# Nanobody replacements against an arsenate reductase

The target is an arsenate reductase from Alphaproteobacteria, possibly a single domain of it. The site is a largely helical patch where acidic D59 and D69 lie among small alanines and a few larger hydrophobic side chains.

Target sequence: MVLYGLKTCDTCRKALKALNADFVDVRADGVPQEVLAEAQAHFGDRLLNTRSTTWREMDEAARQGAPLDLIAAHPTLMKRPLIVDGDQMYLGWDKATQAALGA

Starting nanobody: QVKLEESGGGLVQAGRSLRLSCAASEHIENVFYLGWFRQAPGKERESVAVIFHISGMESYADSVKGRFTISRDNAKKTLYLQMNSLKPEDTAVYYCAARWFRKGFKRSWGQGTQVTVSS

The predicted pose of the binder on its target:
Amino acid sequence: MVLYGLKTCDTCRKALKALNADFVDVRADGVPQEVLAEAQAHFGDRLLNTRSTTWREMDEAARQGAPLDLIAAHPTLMKRPLIVDGDQMYLGWDKATQAALGA
Amino acid sequence: QVKLEESGGGLVQAGRSLRLSCAASEHIENVFYLGWFRQAPGKERESVAVIFHISGMESYADSVKGRFTISRDNAKKTLYLQMNSLKPEDTAVYYCAARWFRKGFKRSWGQGTQVTVSS
């Protein structure tokens, strides 16, 4: 089980406290391209944090990219946490995700 | 710093075609996007067509969809814009641009090539 997130994200910390997961800091290490492609297939535009200052500061042409393009260029545009457990993926830390992962 | 140089502009009659080229000083397969932008007199520079490196997705302004086609040749380090069914409203200076993965919002720009479409 791998959790992709940020060290400064409170939701990521709560999830890590409840899970036996390896943490990947996406600001430092990014998201592997194959993980990101699968996440895009699962979640589509739900992956993107369009309320971030990074989103507001980028040019309009850049914003037309797919989540795969945007998150590869700017990992902090990915909503957090992204949790990968075998073939299963989860985005965020809502009650449904907590129940599915036994938290 | 990558250098970008546009060519292929000129004066053309409405309804005709032009092909723009943009030569790059560096390999272009490692950029976040490559694109064509244009600026008409008294207007802001606008996106015309963009191609994204990882997905290969192309994005076009509504005003050019179905008429313009962006493409690239990585071996020649060249970006192209095929402009068909040209209209007087397409008259502008056309710029090639590259946006890099690690430079945040920084873009590299060419010097521009004039396209003038007469009615």
């Amino acid at each position: 089980m791998v959790l992709y997130g940020l060290k400064t994200c409170d939701t990521c910390r709560k999830a890590l406290k409840a899970l036996n997961a390896d943490f990947v800091d996406v600001r430092a290490d990014g998201v592997p391209q194959e993980v990101l492609a699968e996440a895009q297939a699962h979640f589509g535009d739900r992956l993107l944090n369009t309320r971030s200052t990074t989103w507001r500061e980028m040019d309009e042409a850049a914003r037309q990219g797919a989540p795969l393009d945007l998150i590869a260029a700017h990992p902090t545009l990915m909503k957090r946490p992204l949790i990968v457990d075998g073939d299963q993926m989860y985005l965020g830390w809502d009650k449904a995700t907590q129940a599915a992962l036994g938290a | 710093q990558v250098k970008l140089e546009e060519s292929g502009g000129g004066l053309v009659q409405a309804g005709r075609s032009l092909r723009l080229s943009c030569a790059a000083s560096e390999h272009i397969e490692n950029v976040f996007y490559l694109g064509w932008f244009r600026q008409a007199p008294g207007k802001e520079r606008e996106s015309v067509a963009v191609i994204f490196h990882i997905s290969g997705m192309e994005s076009y302004a509504d005003s050019v969809k179905g008429r313009f086609t962006i493409s690239r040749d990585n071996a020649k380090k060249t970006l192209y814009l095929q402009m068909n069914s040209l209209k007087p409203e397409d008259t502008a200076v056309y710029y090639c641009a590259a946006r890099w993965f690690r430079k945040g919002f920084k873009r590299s720009w060419g010097q521009g090539t004039q396209v003038t479409v007469s009615s």

Every structure and binding outcome here is a computational prediction, not a measurement. Numbering runs sequentially along each chain rather than following an antibody scheme. Replacements are always in the nanobody, and each variant is compared with the parent sequence, the best design so far.

## 1. F32Y, Y33F, S59R

Problem: Are F32Y, Y33F and S59R tolerated without loss of predicted affinity?

Solution: No, predicted affinity falls sharply, and no reliable pose emerges. In the parent's CDR1, F32 rests against target A62, D69, L70 and A73, while Y33 hydrogen-bonds to target D59. The variant adds a hydroxyl to the first ring, removes it from the second and enlarges CDR2 position 59. Any of these could be responsible.

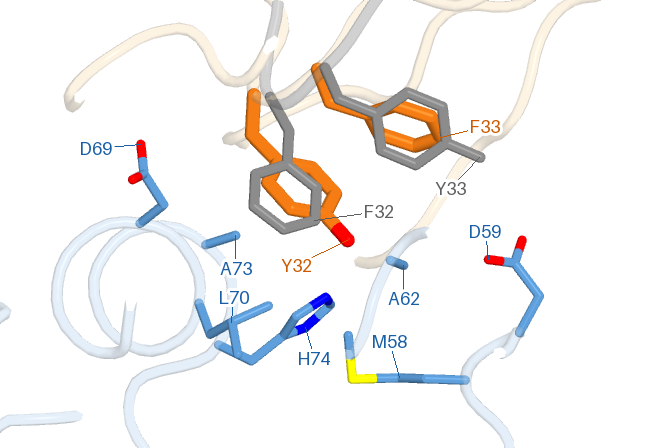
F32Y and Y33F near target D59, A62, D69 and L70, with old side chains gray, new ones orange and target residues blue. Only one of the repeated predictions is pictured each time, with dashes for its possible hydrogen bonds; the description keeps to bonds found in a majority of the models.

## 2. F52Y, R107Y

Problem: Label the F52Y/R107Y variant as a predicted gain, loss or neutral change in binding.

Solution: A large predicted loss, with no dependable pose. F52 in CDR2 lies against target A62, Q64, G65 and D69, and R107 in CDR3 forms a salt bridge with target D59. Tyrosine cannot supply that charge, although the extra hydroxyl at 52 may also contribute.

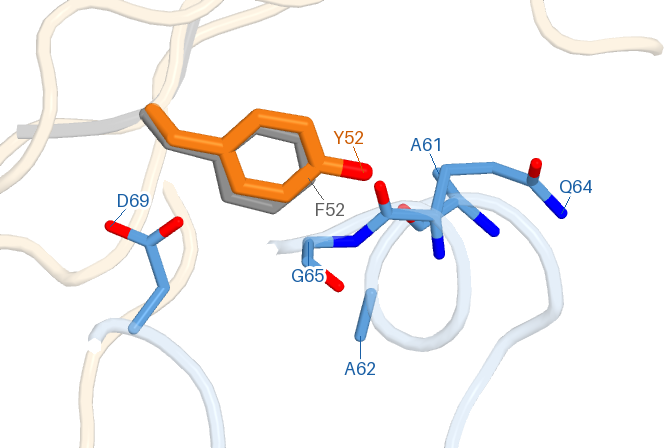
F52Y overlaid on the parent pose, beside target A62, Q64, G65 and D69.

## 3. Y33L, I54L, F105Y

Problem: Characterise the predicted binding outcome of Y33L, I54L and F105Y.

Solution: Severely impaired binding is predicted, and placement becomes uncertain. Leucine cannot make Y33's hydrogen bond to target D59. The other replacements reshape I54, which touches target L68, and add polarity to F105, which covers target T54, E57 and M58.

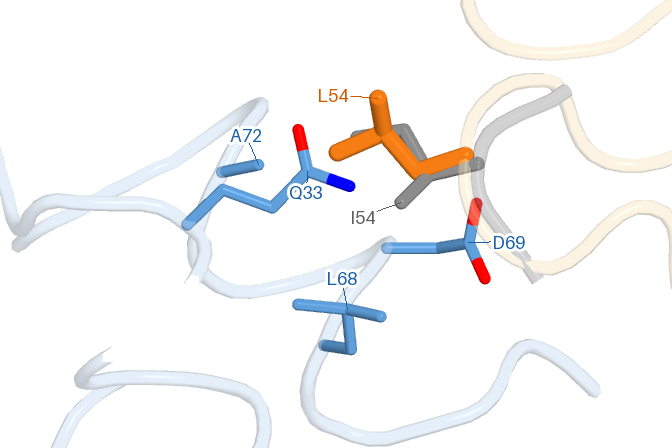
I54L beside target Q33, L68, D69 and A72.

## 4. F32M, S59V, F105D

Problem: Are F32M, S59V and F105D tolerated without loss of predicted affinity?

Solution: Yes, and predicted affinity even improves. Flexible M32 keeps the phenylalanine's contacts, and V59 packs against target Q64, which serine only grazed. D105 gives up the ring's contacts and hydrogen-bonds to the backbone of target D59, at the price of bringing like charges together. No single replacement can be credited. This variant becomes the parent sequence.

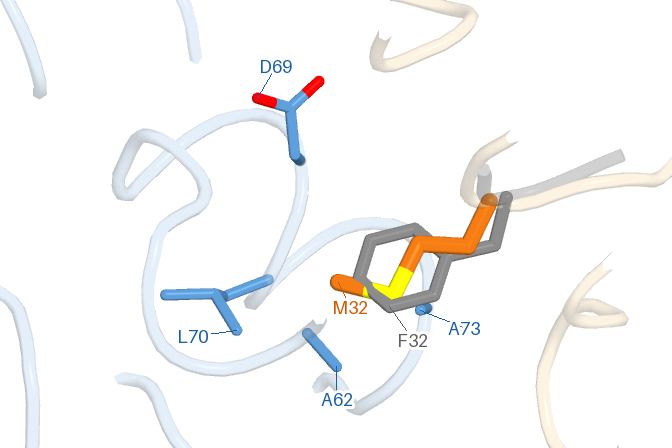
F32M among target A62, D69, L70 and A73.

## 5. F52T, I54N

Problem: Label F52T/I54N as a predicted gain, loss or neutral change.

Solution: A large predicted loss, without a convincing pose. Both CDR2 positions become more polar, plausibly weakening the hydrophobic cover that F52 gives target G65 and I54 gives target L68.

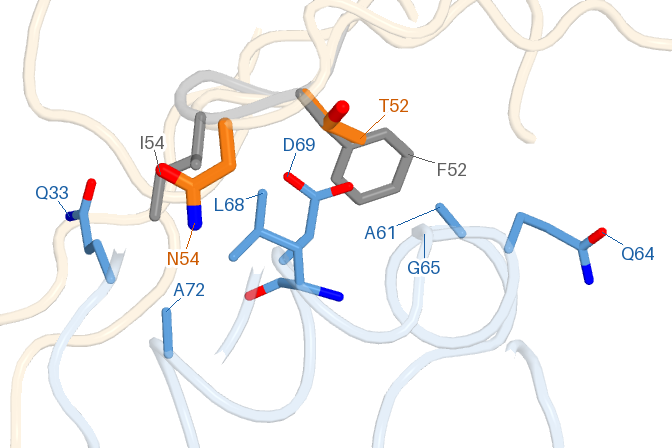
F52T and I54N overlaid on the parent pose, near target Q64, G65, L68 and D69.

## 6. M32W, S55K, M57H

Problem: Characterise the predicted binding outcome of M32W, S55K and M57H.

Solution: Predicted binding is badly impaired, and the pose is unresolved. S55 in CDR2 hydrogen-bonds to target D69 through both backbone and side chain, a short-range fit that lysine may miss despite its complementary charge. Tryptophan may also crowd position 32, and histidine alters M57's contact with target G65.

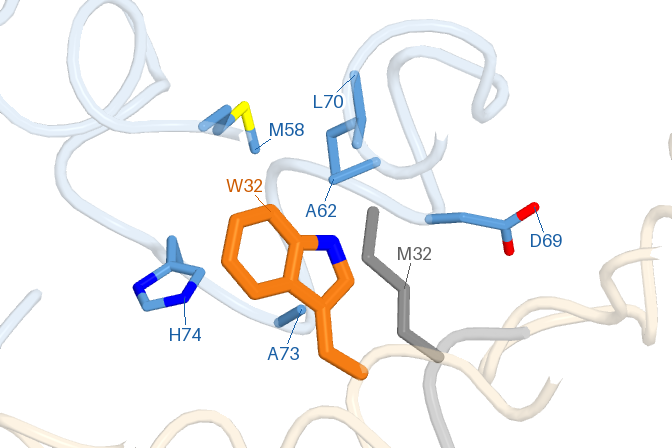
M32W near target A62, D69, L70 and A73.

## 7. Y33F, R99L

Problem: Are Y33F and R99L tolerated without loss of predicted affinity?

Solution: No, predicted affinity drops. F33 still packs against target D59, A61 and A62 but loses the hydrogen bond. In CDR3, L99 merely touches target D59, whereas arginine formed a salt bridge with it and a hydrogen bond to target H74. R107 also loses its packing against that aspartate. The acid appears to need polar partners.

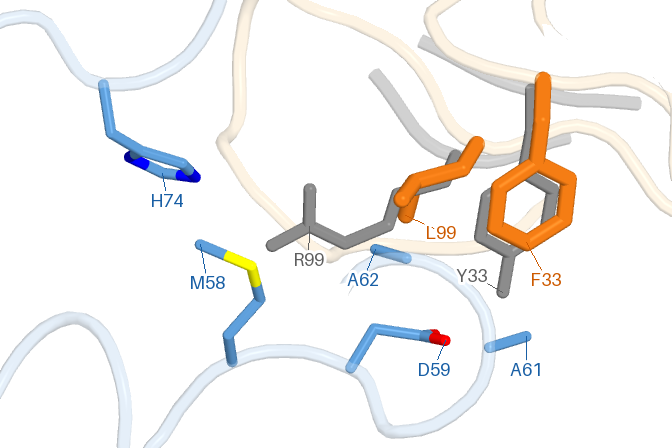
Y33F and R99L around target D59, A61, A62 and H74.

## 8. Y33W, M57N, D105S

Problem: Label Y33W/M57N/D105S as a predicted gain, loss or neutral change.

Solution: A large predicted loss, with no trustworthy pose. Serine removes the like charge beside target D59, but any benefit is outweighed. Tryptophan lacks the hydroxyl Y33 offers that aspartate, and asparagine is shorter and more polar than the M57 lying on target G65.

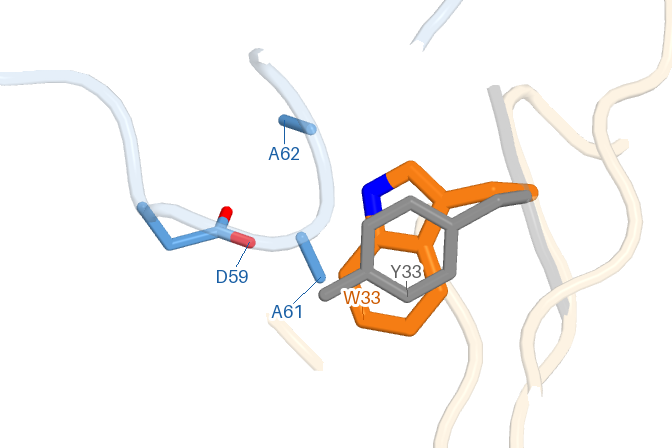
Y33W overlaid on the parent pose, beside target D59, A61 and A62.

## 9. F101N, D105F

Problem: Characterise the predicted binding outcome of F101N and D105F.

Solution: Improved binding is predicted. N101 in CDR3 keeps the contacts with target A72 and A73 and adds a hydrogen bond to the latter's backbone. Restoring F105 removes the like-charge pairing and covers target T54, E57, M58 and H74.

Unchanged R102 now hydrogen-bonds to the backbones of target A28 and A73 and packs against target P75, while framework F37 leaves target A61. CDR3 seems to settle more fully onto the site, though neither replacement is tested alone. This variant becomes the parent sequence.

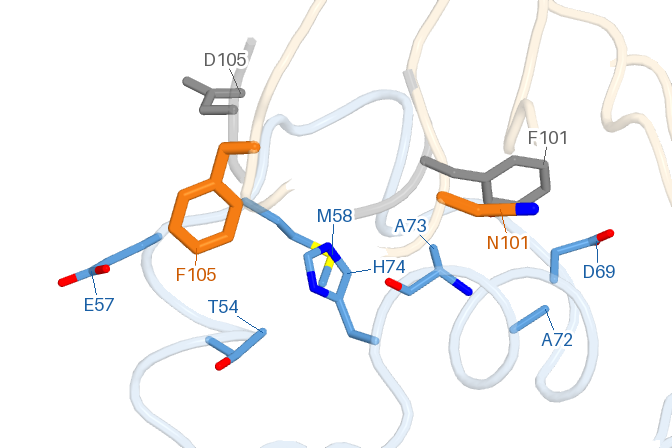
D105F and F101N near target T54, E57, M58, A72, A73 and H74.

## 10. F52D, R107K

Problem: Are F52D and R107K tolerated without loss of predicted affinity?

Solution: No, predicted affinity falls steeply, and no clear pose remains. Aspartate swaps F52's ring for a negative charge near target D69, which could repel it. Lysine keeps R107's charge but may not reproduce its salt bridge to target D59.

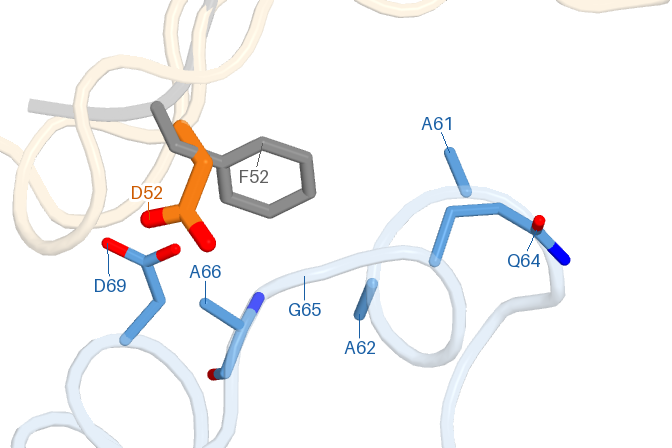
F52D overlaid on the parent pose, near target A62, Q64, G65 and D69.

## 11. Y33L, R102G, F105G

Problem: Label Y33L/R102G/F105G as a predicted gain, loss or neutral change.

Solution: A large predicted loss, with uncertain placement. The glycines remove side chains that reach target A28, P75 and M58, and may loosen CDR3. Leucine also forfeits Y33's hydrogen bond to target D59.

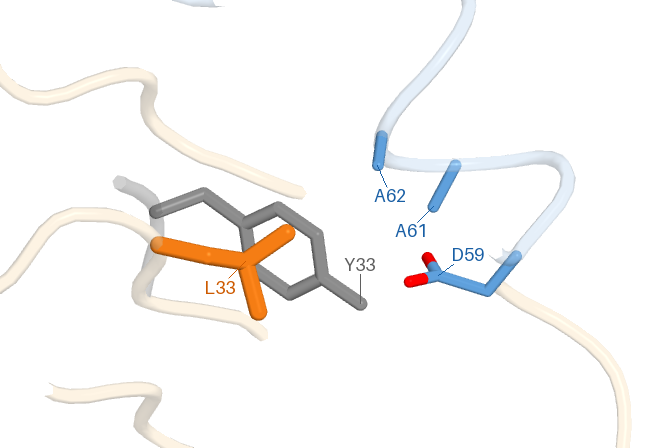
Y33L overlaid on the parent pose, beside target D59, A61 and A62.

## 12. F52V, I54W, R99Y

Problem: Characterise the predicted binding outcome of F52V, I54W and R99Y.

Solution: Heavily impaired binding is predicted, with no credible pose. Valine shrinks position 52, tryptophan adds bulk where I54 meets target Q33 and L68, and tyrosine cannot keep R99's salt bridge to target D59. Their effects cannot be separated.

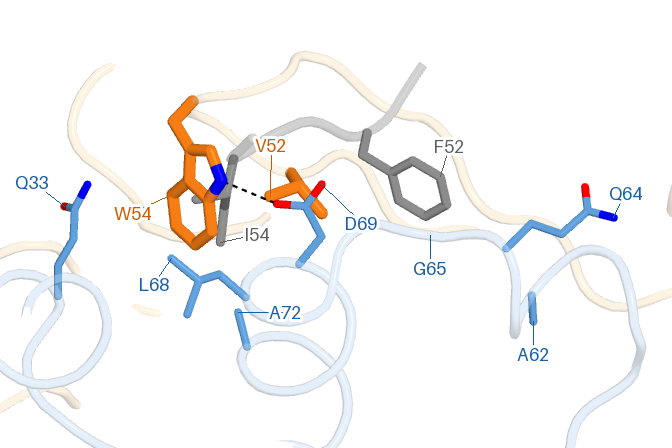
I54W and F52V near target Q33, Q64, G65, L68 and D69.

## 13. R102D, G104R

Problem: Are R102D and G104R tolerated without loss of predicted affinity?

Solution: No, predicted affinity declines. D102 only brushes target H74, losing arginine's links to target A28, A73 and P75, while R104 finds no stable partner. N101 also loses its contact with target A72 and its hydrogen bond to target A73. Moving the positive charge along the loop apparently does not substitute for R102's fit.

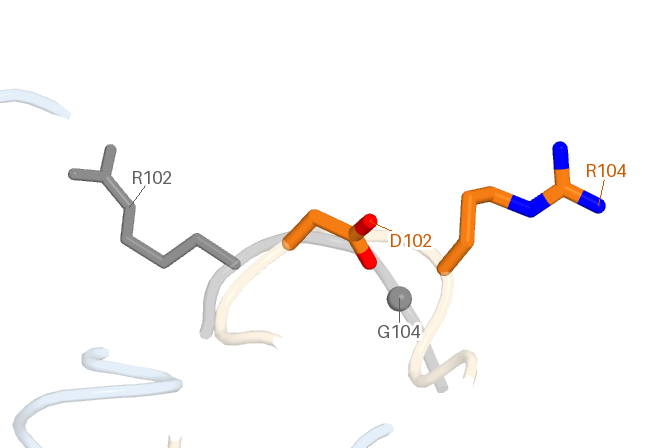
R102D and G104R, with the parent binder overlaid on the new pose and no target residue close enough to draw.

## 14. Y33L, M57F

Problem: Label Y33L/M57F as a predicted gain, loss or neutral change.

Solution: A large predicted loss, without a reliable pose. Leucine again removes the hydroxyl that meets target D59, suggesting that it matters. However, a rigid ring could also fit poorly where M57 touches target G65.

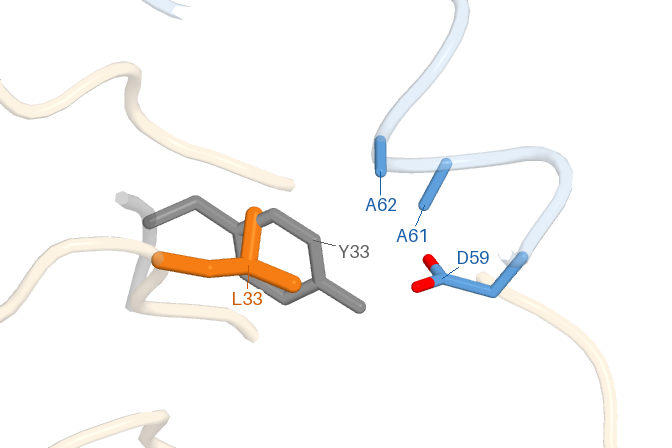
Y33L overlaid on the parent pose, next to target D59, A61 and A62.

## 15. F52Y, I54L

Problem: Characterise the predicted binding outcome of F52Y and I54L.

Solution: Greatly impaired binding is predicted, despite new hydrogen bonds. Y52 bonds to the backbone of target A61 but leaves target A62. L54 keeps target L68 and bonds through its backbone to target D69, but leaves target Q33.

Elsewhere, V59 loses target Q64, and N101 loses target A72 and its bond to target A73. These conservative replacements may shift the whole fit, though the contacts only partly explain so large a drop.

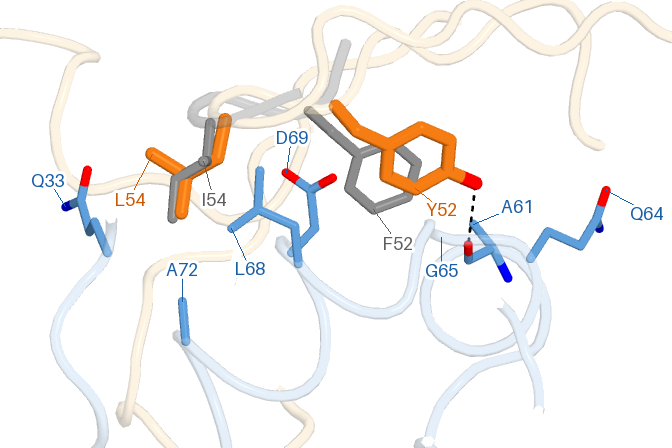
F52Y and I54L among target Q33, A61, Q64, G65, L68 and D69.

## 16. F52M, S55T, N101H

Problem: Are F52M, S55T and N101H tolerated without loss of predicted affinity?

Solution: No, predicted affinity is much lower, and the pose is unsettled. Methionine lacks F52's flat face, threonine may crowd S55's bonds to target D69, and histidine may miss N101's bond to the backbone of target A73.

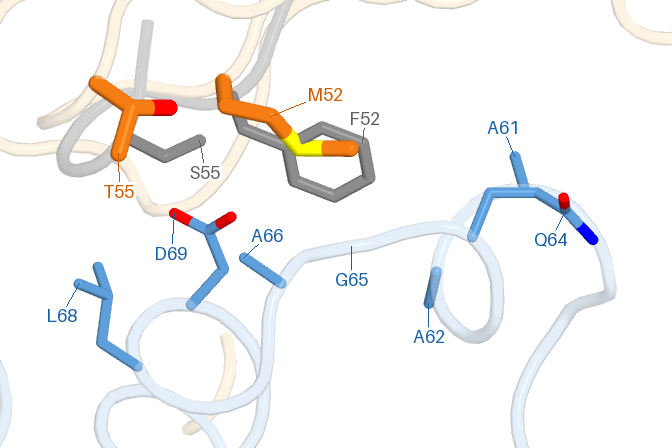
F52M and S55T overlaid on the parent pose, near target Q64, G65, L68 and D69.

## The best design and what the target wants

Variant 9 is best overall, with a confidently modelled interface and far better predicted binding than the start. It carries F32M, S59V and F101N, with F105 restored.

Final sequence: QVKLEESGGGLVQAGRSLRLSCAASEHIENVMYLGWFRQAPGKERESVAVIFHISGMEVYADSVKGRFTISRDNAKKTLYLQMNSLKPEDTAVYYCAARWNRKGFKRSWGQGTQVTVSS

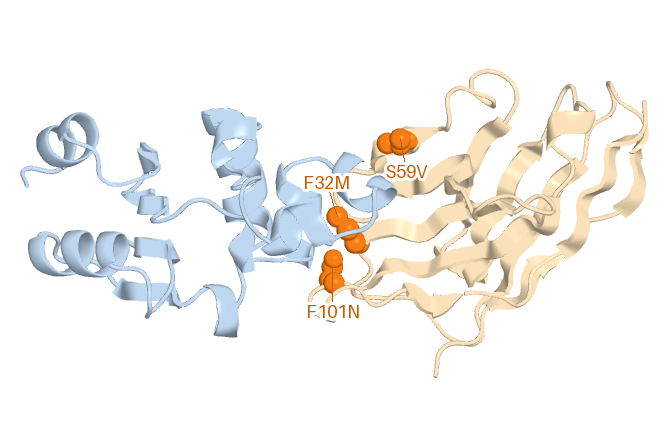
The final complex, with the target pale blue, the binder pale orange and side chains that differ from the start as orange spheres.

The predictions favor polar partners for the target's acids: Y33, R99 and R107 around target D59, and small S55 at target D69. Between and beside these, they favor fitted hydrophobic side chains, with M32 over target A62, L70 and A73, F52 and M57 over target G65, I54 at target L68 and V59 at target Q64. In CDR3, they favor N101 and R102 bonding to the target backbone, and F105 covering target T54, E57 and M58.

They argue against removing target D59's polar partners, shortening R102 or reshaping F52 and I54, even conservatively. Every variant that replaces Y33 or F52 fares worse, but replacements always come in groups, so each single-position preference remains an inference.